Biochemist: The target is a bacterial anti-sigma factor antagonist: MDINRTHYNRCSVVWANGRIDTNTAPDLEKAFKEVINENKANIVFDMDEVNFISSRGIWVILETQKACKREDGDFVIAQANEDIKKSLDLAGVQHFVHMYDDLIEAVGSF

The starting antibody Fv, numbered sequentially along each chain, is: VH: QVQLVQSGAEVKETGESLNISCKVSGNISTYLWISWVRQMPGNGLEWMGRINLDSSDTNYRPSFQGHVTISADKSTSTAYLQWRSLKASDTAMYYCARSDVESIGDTKEKGSLDIWGQGTMVTVSS VL: EIVMTQSPLTLPVTPGAPASISCRSSQSVLNRRRLSTLDWYLQKPGQSPQLLIYLAAIRESGVPDRFSGSGSGTDFTLKISRVEAEDVGVYYCMQTLSGFDFGQGTRLEIK

Backbone model:
């Protein structure tokens, strides 16, 4: 799993590829924590190339959203495919995290 | 809130040295880059180069490399633009501007210039 | 180096009328996430430049919604839906994908 981040004017985009599972979710969690620790509590998670997410991955998303809110920021998702959206919807993530089809919409929401 | 405050206007003669400054107030991140932008009288904007205030890494537009020196003092949060020997063609307004974007991994973006200093007018007479 | 070409170079506008400014890059300014790394700046008379639009389409904080940016890759447009007297100045596009390159500027004038 590759992880990249870019800090824009009002948010940071974190991108990852492949599978978010028990083996890779800790690396994703570390990346989000590093962004928040740099006082960048507005996060867009770009899921364009994510093809699988486990329960551990969903937990990382929800915990990161809570951490962003504690810092008066927000956490949103961009470009999740239909299978990923179904998994997130089944876990109720849509009640806490806004999801955008386009990356530009997610970045512009801040 | 971040602000960029530049040193005052300069009137110089050809061949003199000059150092102008850009002081950053407020919280400074490791991603803070200060760019210098020239505007010759009646002309548009030209990016000259930039420096990371934390690392002192510098990038120059090739046409300015060797003509000016960009430096920083991390302890005072100040960037500098320096000439060893001024030319009449150095007469211009000089702006500093920040970008707080650094690409990590696959992206090479330099970021937007979201906060600008007030400008330093430099007049060089022969 | 990416050449940024603006048109028109001077744009006289009646107050309340729309305005449109074009910017073309000599090569694509799309990043690997398919965002266009294109800014718009306004320099009002006697002032420093100010950021209006970044990533081709996102308004900077405090910029009125009458300003909008569009385009992708190499062709970009800044629109002002209703020009006001305070909009007078020189508008610059700038690419940030590879270095920093400004367009020549477009001077907006009230007729």
């Amino acid at each position: 799993m590759d992880i990249n981040r870019t800090h824009y004017n009002r948010c940071s985009v974190v991108w990852a590829n492949g599978r978010i599972d028990t083996n890779t979710a800790p690396d994703l969690e570390k990346a989000f924590k590093e962004v928040i620790n740099e006082n960048k509590a507005n996060i867009v998670f770009d899921m364009d190339e994510v093809n699988f997410i486990s329960s551990r991955g969903i937990w990382v998303i929800l915990e990161t959203q809570k951490a962003c809110k504690r810092e008066d920021g927000d956490f949103v998702i961009a470009q999740a495919n239909e299978d990923i959206k179904k998994s997130l919807d089944l876990a109720g993530v849509q009640h806490f995290v806004h999801m955008y089809d386009d990356l530009i919409e997610a970045v512009g929401s801040f | 809130q971040v602000q960029l405050v530049q040193s005052g206007a300069e009137v110089k003669e050809t061949g003199e040295s000059l150092n102008i400054s850009c002081k950053v107030s407020g919280n400074i991140s490791t991603y803070l880059w200060i760019s210098w932008v020239r505007q010759m009288p009646g002309n548009g904007l030209e990016w000259m180069g930039r420096i990371n205030l934390d690392s002192s890494d510098t990038n120059y537009r090739p046409s300015f490399q060797g003509h000016v020196t960009i430096s920083a003092d991390k302890s005072t949060s100040t960037a500098y633009l320096q000439w060893r020997s001024l030319k009449a063609s150095d007469t211009a307004m000089y702006y500093c501007a920040r970008s707080d974007v650094e690409s990590i991994g696959d992206t090479k973006e330099k970021g937007s210039l979201d906060i600008w200093g007030q400008g330093t007018m430099v007049t060089v007479s022969s | 180096e990416i050449v940024m070409t603006q048109s028109p170079l001077t744009l006289p506008v009646t107050p309340g009328a729309p305005a449109s400014i074009s910017c073309r890059s000599s090569q694509s300014v799309l990043n690997r996430r398919r965002l266009s790394t294109l800014d718009w700046y306004l320099q009002k008379p006697g002032q420093s430049p100010q950021l209006l639009i970044y990533l081709a389409a996102i308004r900077e904080s405090g910029v009125p919604d009458r300003f909008s940016g569009s385009g992708s890759g190499t062709d970009f447009t800044l629109k002002i839906s209703r020009v006001e007297a305070e909009d007078v100045g020189v508008y610059y596009c700038m690419q940030t994908l590879s270095g920093f390159d400004f367009g020549q500027g477009t001077r907006l004038e009230i007729k």

Structural biologist: All the structures and effects we discuss are computed, not measured in an experiment.

Biochemist: What do light Y54R and light L55F do in the first round?

Structural biologist: They are predicted to destabilize the complex severely. Light Y54, in the framework, lay against target N9, and light L55, in CDR-L2, against target Y8. The variant has no reliable placement. Arginine near target R10 or a bulkier ring beside Y8 could be responsible, so the starting design remains our template, the best so far.

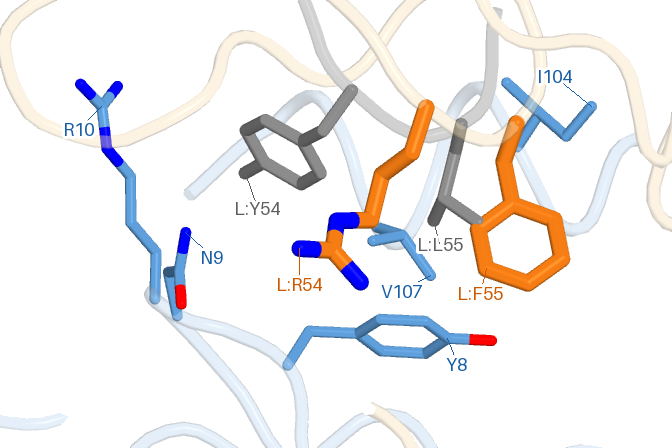
Light Y54R and L55F near target Y8, N9 and R10, with old side chains gray, new ones orange and target residues blue. Dashes in these pictures mark polar contacts in a single prediction; the description keeps to bonds found in a majority of the models.

Biochemist: And heavy E109F with light Y54Q?

Structural biologist: Predicted affinity is far lower. Heavy E109, in CDR-H3, hydrogen-bonded to target Y8, which a phenylalanine side chain cannot do, while glutamine removes the light-chain ring beside target N9. Without a trustworthy pose, I can't apportion blame.

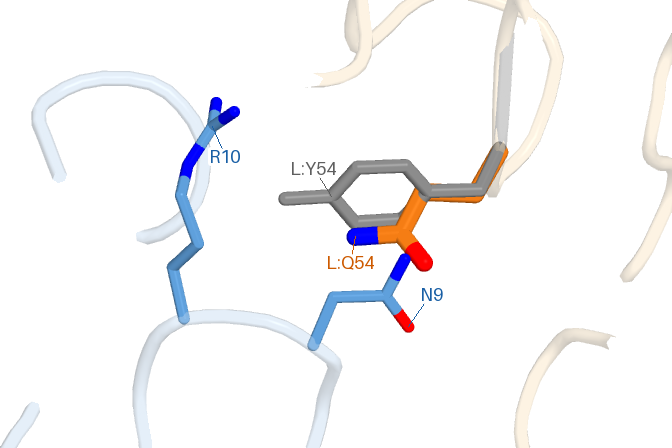
Light Y54Q, laid onto the earlier design's pose, near target N9 and R10.

Biochemist: What about heavy D106E and light R34K?

Structural biologist: Predicted affinity is essentially unchanged, so the template stays. The longer acid in CDR-H3 still rests on target N4. The CDR-L1 lysine loses arginine's salt bridge to target D48, suggesting that bridge contributes little.

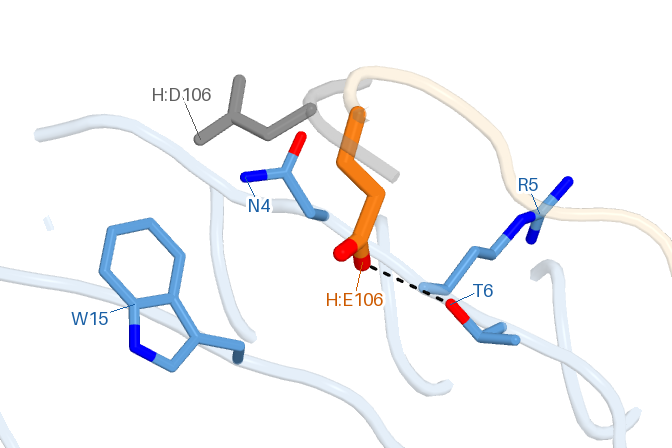
Heavy D106E near target N4, R5, T6 and W15.

Biochemist: Next is heavy I104K, alone.

Structural biologist: That is predicted to stabilize the complex, and it enters the template. Like isoleucine, this CDR-H3 lysine lies against target R5 and pairs with it backbone to backbone, but it adds a salt bridge to target E38. That attraction seems to outweigh the nearby positive charge of R5.

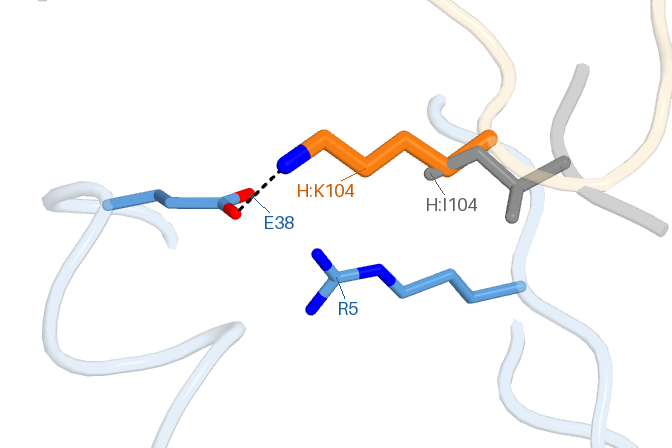
Heavy I104K with target R5 and E38.

Biochemist: How do heavy Y31F and heavy D100R fare?

Structural biologist: Predicted affinity falls sharply, and we keep the template. Heavy Y31, in CDR-H1, hydrogen-bonded to target E38, and phenylalanine lacks its hydroxyl. Heavy D100, in CDR-H3, grazed target K40, which might repel an arginine. Both explanations are tentative, since the variant cannot be placed with confidence.

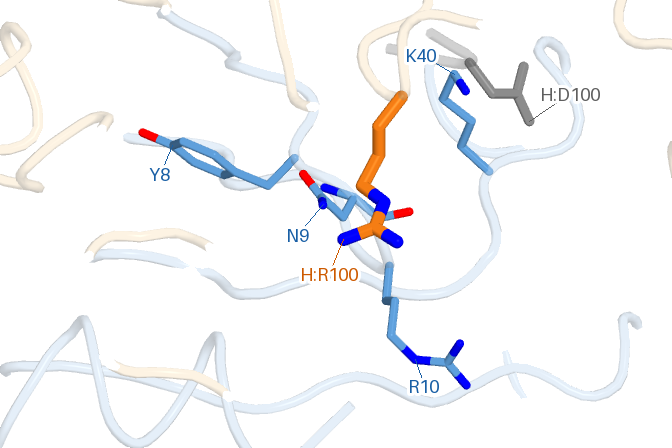
Heavy D100R, laid onto the earlier design's pose, near target N9, R10 and K40.

Biochemist: Suppose the only edit is heavy Y31H.

Structural biologist: The complex is predicted to be about as stable, so tyrosine stays. Histidine gives up the packing and hydrogen bond with target E38 and finds no lasting replacement. Losing that bond therefore seems insufficient to explain the previous round.

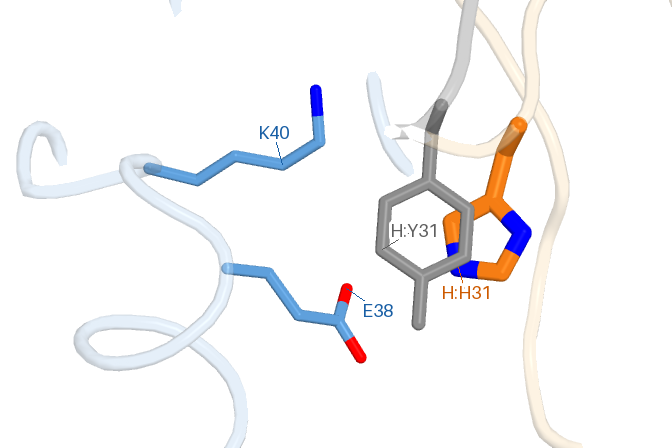
Heavy Y31H near target E38 and K40.

Biochemist: What happens with heavy V101F and heavy S103N, both in CDR-H3?

Structural biologist: Predicted affinity is higher, and both carry forward. Valine touched target H7 and Y8, whereas phenylalanine covers T6 and Y8. Asparagine sits against target T6, as serine did. Nearby, heavy E102 gains backbone pairing with target H7, and the heavy D100 backbone and heavy D114 gain hydrogen bonds to target N9. Heavy K104 stops packing on target R5, heavy S112 loses a bond to N9, and light L35 leaves target Y8. The loop may sit better overall, though this round cannot credit either edit alone.

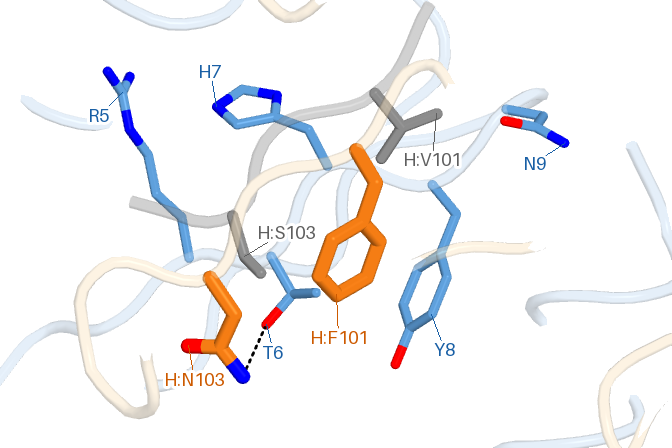
Heavy V101F and S103N along target T6, H7, Y8 and N9.

Biochemist: Then heavy Y31T with heavy D114N?

Structural biologist: This pair is predicted to destabilize the complex greatly. Heavy Y31 lay against target H7 and K40 and bonded to E38, a long reach for threonine. Heavy D114, in CDR-H3, bonded to target N9, and asparagine would remove its charge and swap an acceptor for a donor. No dependable pose emerges to separate these effects, and neither edit is kept.

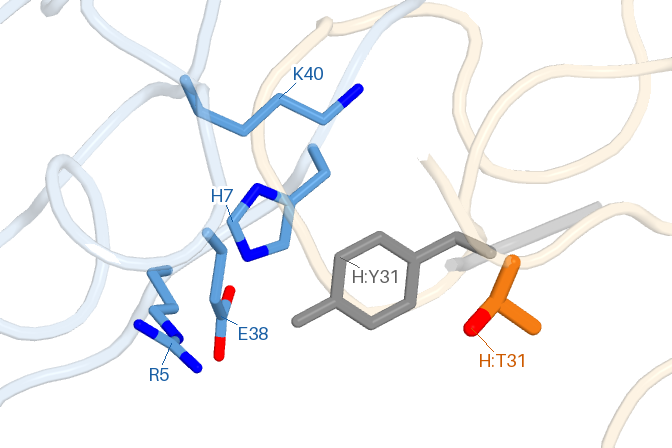
Heavy Y31T, laid onto the earlier design's pose, near target H7, E38 and K40.

Biochemist: Where do heavy N52Q and heavy K110F leave us?

Structural biologist: With higher predicted affinity and a new template containing both. Neither position, in CDR-H2 and CDR-H3 respectively, touches the target consistently before or after, so the contacts don't explain the gain.

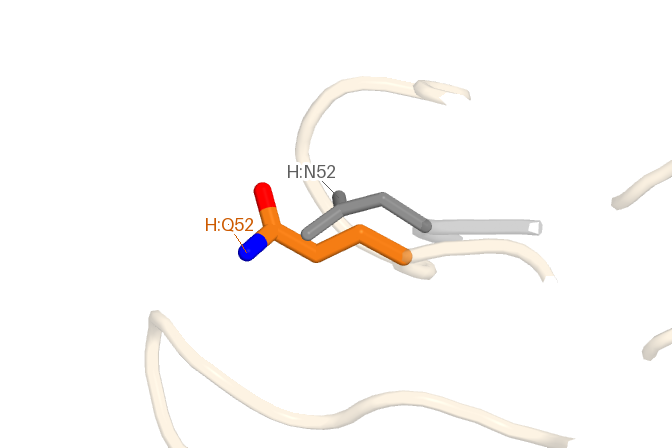
Heavy N52Q, with no target residue close enough to draw.

Biochemist: How about heavy Y31H together with heavy E102D?

Structural biologist: Predicted affinity holds about level, and the template stands. Histidine keeps tyrosine's contact with target H7 but loses E38. Aspartate preserves the backbone pairing with H7 and adds a salt bridge and backbone hydrogen bond to target R5, which heavy K104 packs against again. The new contacts bring no net gain.

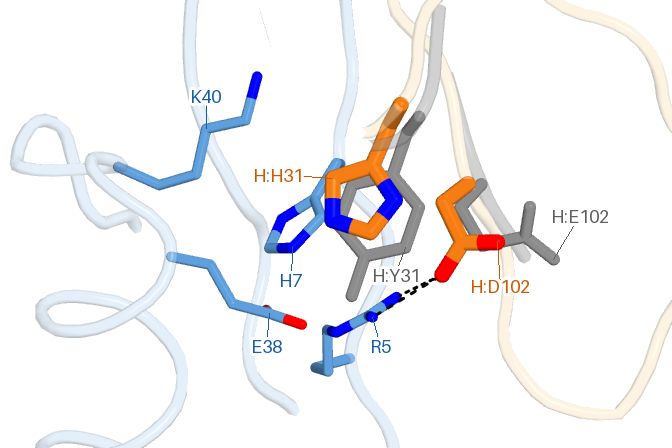
Heavy Y31H and E102D near target R5, H7, E38 and K40.

Biochemist: And heavy T107V?

Structural biologist: It is predicted to destabilize the complex, so threonine stays. Neither side chain has a persistent target contact to explain that. Perhaps the hydroxyl helps shape CDR-H3 or suits an exposed position.

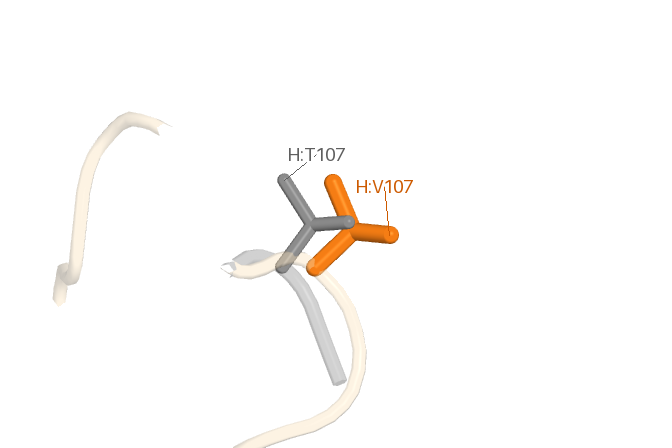
Heavy T107V, with no target residue within drawing range.

Biochemist: What does the reversal, heavy F101V, do?

Structural biologist: Predicted affinity is lower, so we keep phenylalanine. Its ring covered target T6 and Y8, while valine only brushes H7. Heavy D100 loses its backbone bonds to target N9, and heavy Y31 leaves H7. Heavy E109 regains its bond to Y8, and heavy E102 forms a salt bridge with target R5 but nears the like-charged E38. This single edit shows that the ring matters in the predictions, probably by seating the loop.

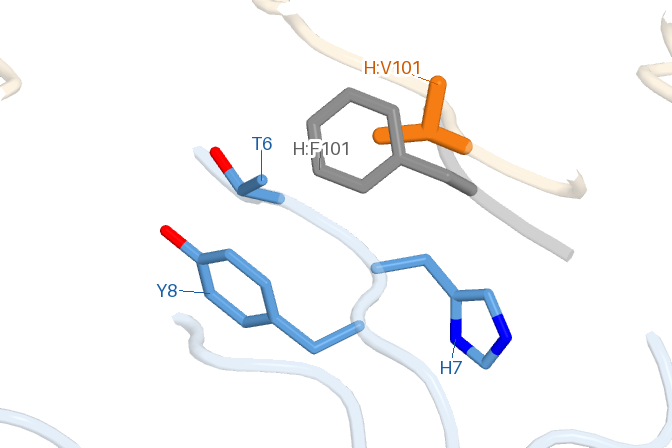
Heavy F101V beside target T6, H7 and Y8.

Biochemist: Now heavy D114K and light L35F?

Structural biologist: A large destabilization is predicted, with no credible pose, and the template is unchanged. Lysine reverses the charge of the aspartate that bonded to target N9. Light L35, in CDR-L1, nestled against target L103 and I104, where a ring may fit poorly. Either could be the cause.

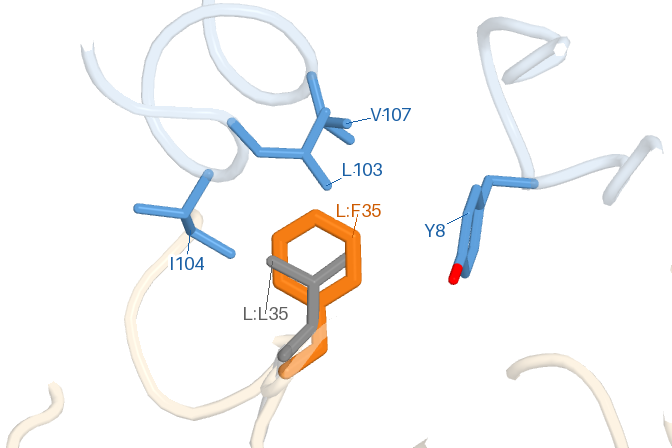
Light L35F near target Y8, L103, I104 and V107.

Biochemist: What follows from heavy Y31R and light R33T?

Structural biologist: The predicted affinity drops, so neither carries forward. The heavy-chain arginine loses tyrosine's hold on target H7 and E38. Light R33 lay against target W15, whereas threonine merely skims D46 and L103. Heavy F101 gains contact with H7 and heavy K104 regains backbone pairing with target R5, but heavy E102 approaches E38's negative charge. Since histidine was tolerated at heavy 31, I suspect the lost W15 contact or the new positive charge near target K40.

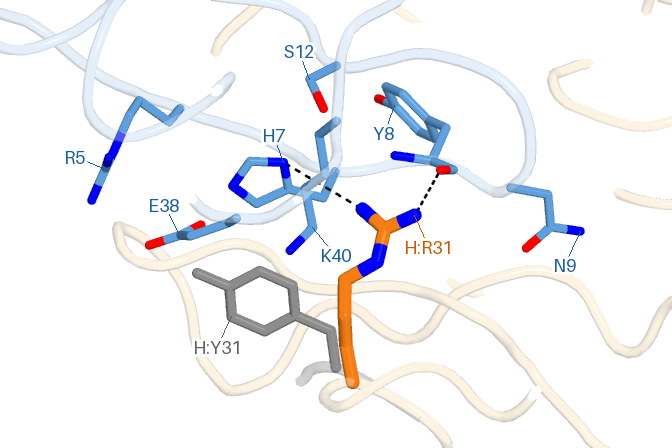
Heavy Y31R near target H7, E38 and K40.

Biochemist: And heavy F101W with light L35S?

Structural biologist: They are predicted to destabilize the complex substantially. Tryptophan keeps target T6 and Y8 and adds H7, and heavy E102 gains a salt bridge to target R5. However, heavy D100 and D114 lose their hydrogen bonds to target N9, and serine scarcely reaches target L103 and I104, where leucine packed. An oversized ring, lost hydrophobic cover or both could account for it.

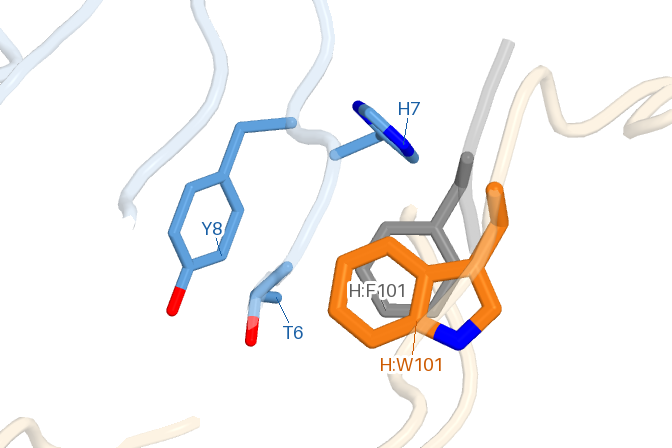
Heavy F101W against target T6, H7 and Y8.

Biochemist: Which design is best overall?

Structural biologist: The template from round nine, with heavy N52Q, V101F, S103N, I104K and K110F. Its predicted affinity is far higher than the starting design's, and its interface is confidently modelled. The sequence is: VH: QVQLVQSGAEVKETGESLNISCKVSGNISTYLWISWVRQMPGNGLEWMGRIQLDSSDTNYRPSFQGHVTISADKSTSTAYLQWRSLKASDTAMYYCARSDFENKGDTKEFGSLDIWGQGTMVTVSS VL: EIVMTQSPLTLPVTPGAPASISCRSSQSVLNRRRLSTLDWYLQKPGQSPQLLIYLAAIRESGVPDRFSGSGSGTDFTLKISRVEAEDVGVYYCMQTLSGFDFGQGTRLEIK

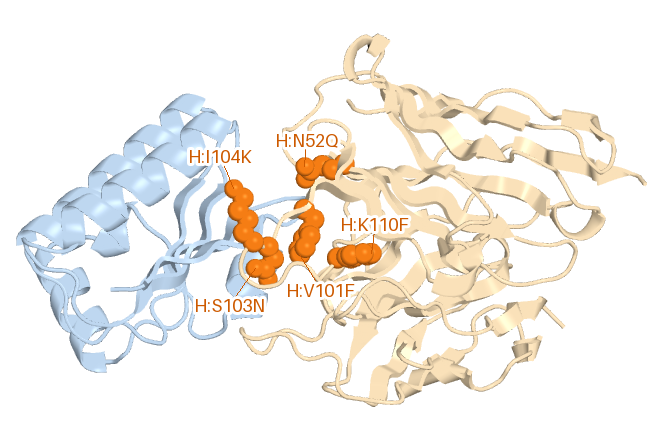
The final complex, with the target pale blue, the antibody pale orange and side chains that differ from the start as orange spheres.

Biochemist: What does this target want from a binder?

Structural biologist: The predictions favor CDR-H3 lying along target T6 to N9, with phenylalanine at heavy 101, backbone pairing at heavy 100 and 102, and aspartates at heavy 100 and 114 facing target K40 and N9. Lysine is favored over isoleucine at heavy 104, although its bridge to target E38 is absent from the final model. Heavy 31 accepts tyrosine or histidine.

On the light chain, the favored design sets aliphatic L35 and I58 against the target helix bearing L103, I104 and V107. Light N31 and L55 meet target Y8, light R33 covers target W15, and light E60 forms a salt bridge with target R10.

The predictions argue against valine at heavy 101 or 107. Replacing light Y54, resizing light L35 or removing the acid at heavy 100 or 114 also looks risky, though that evidence comes only from paired edits.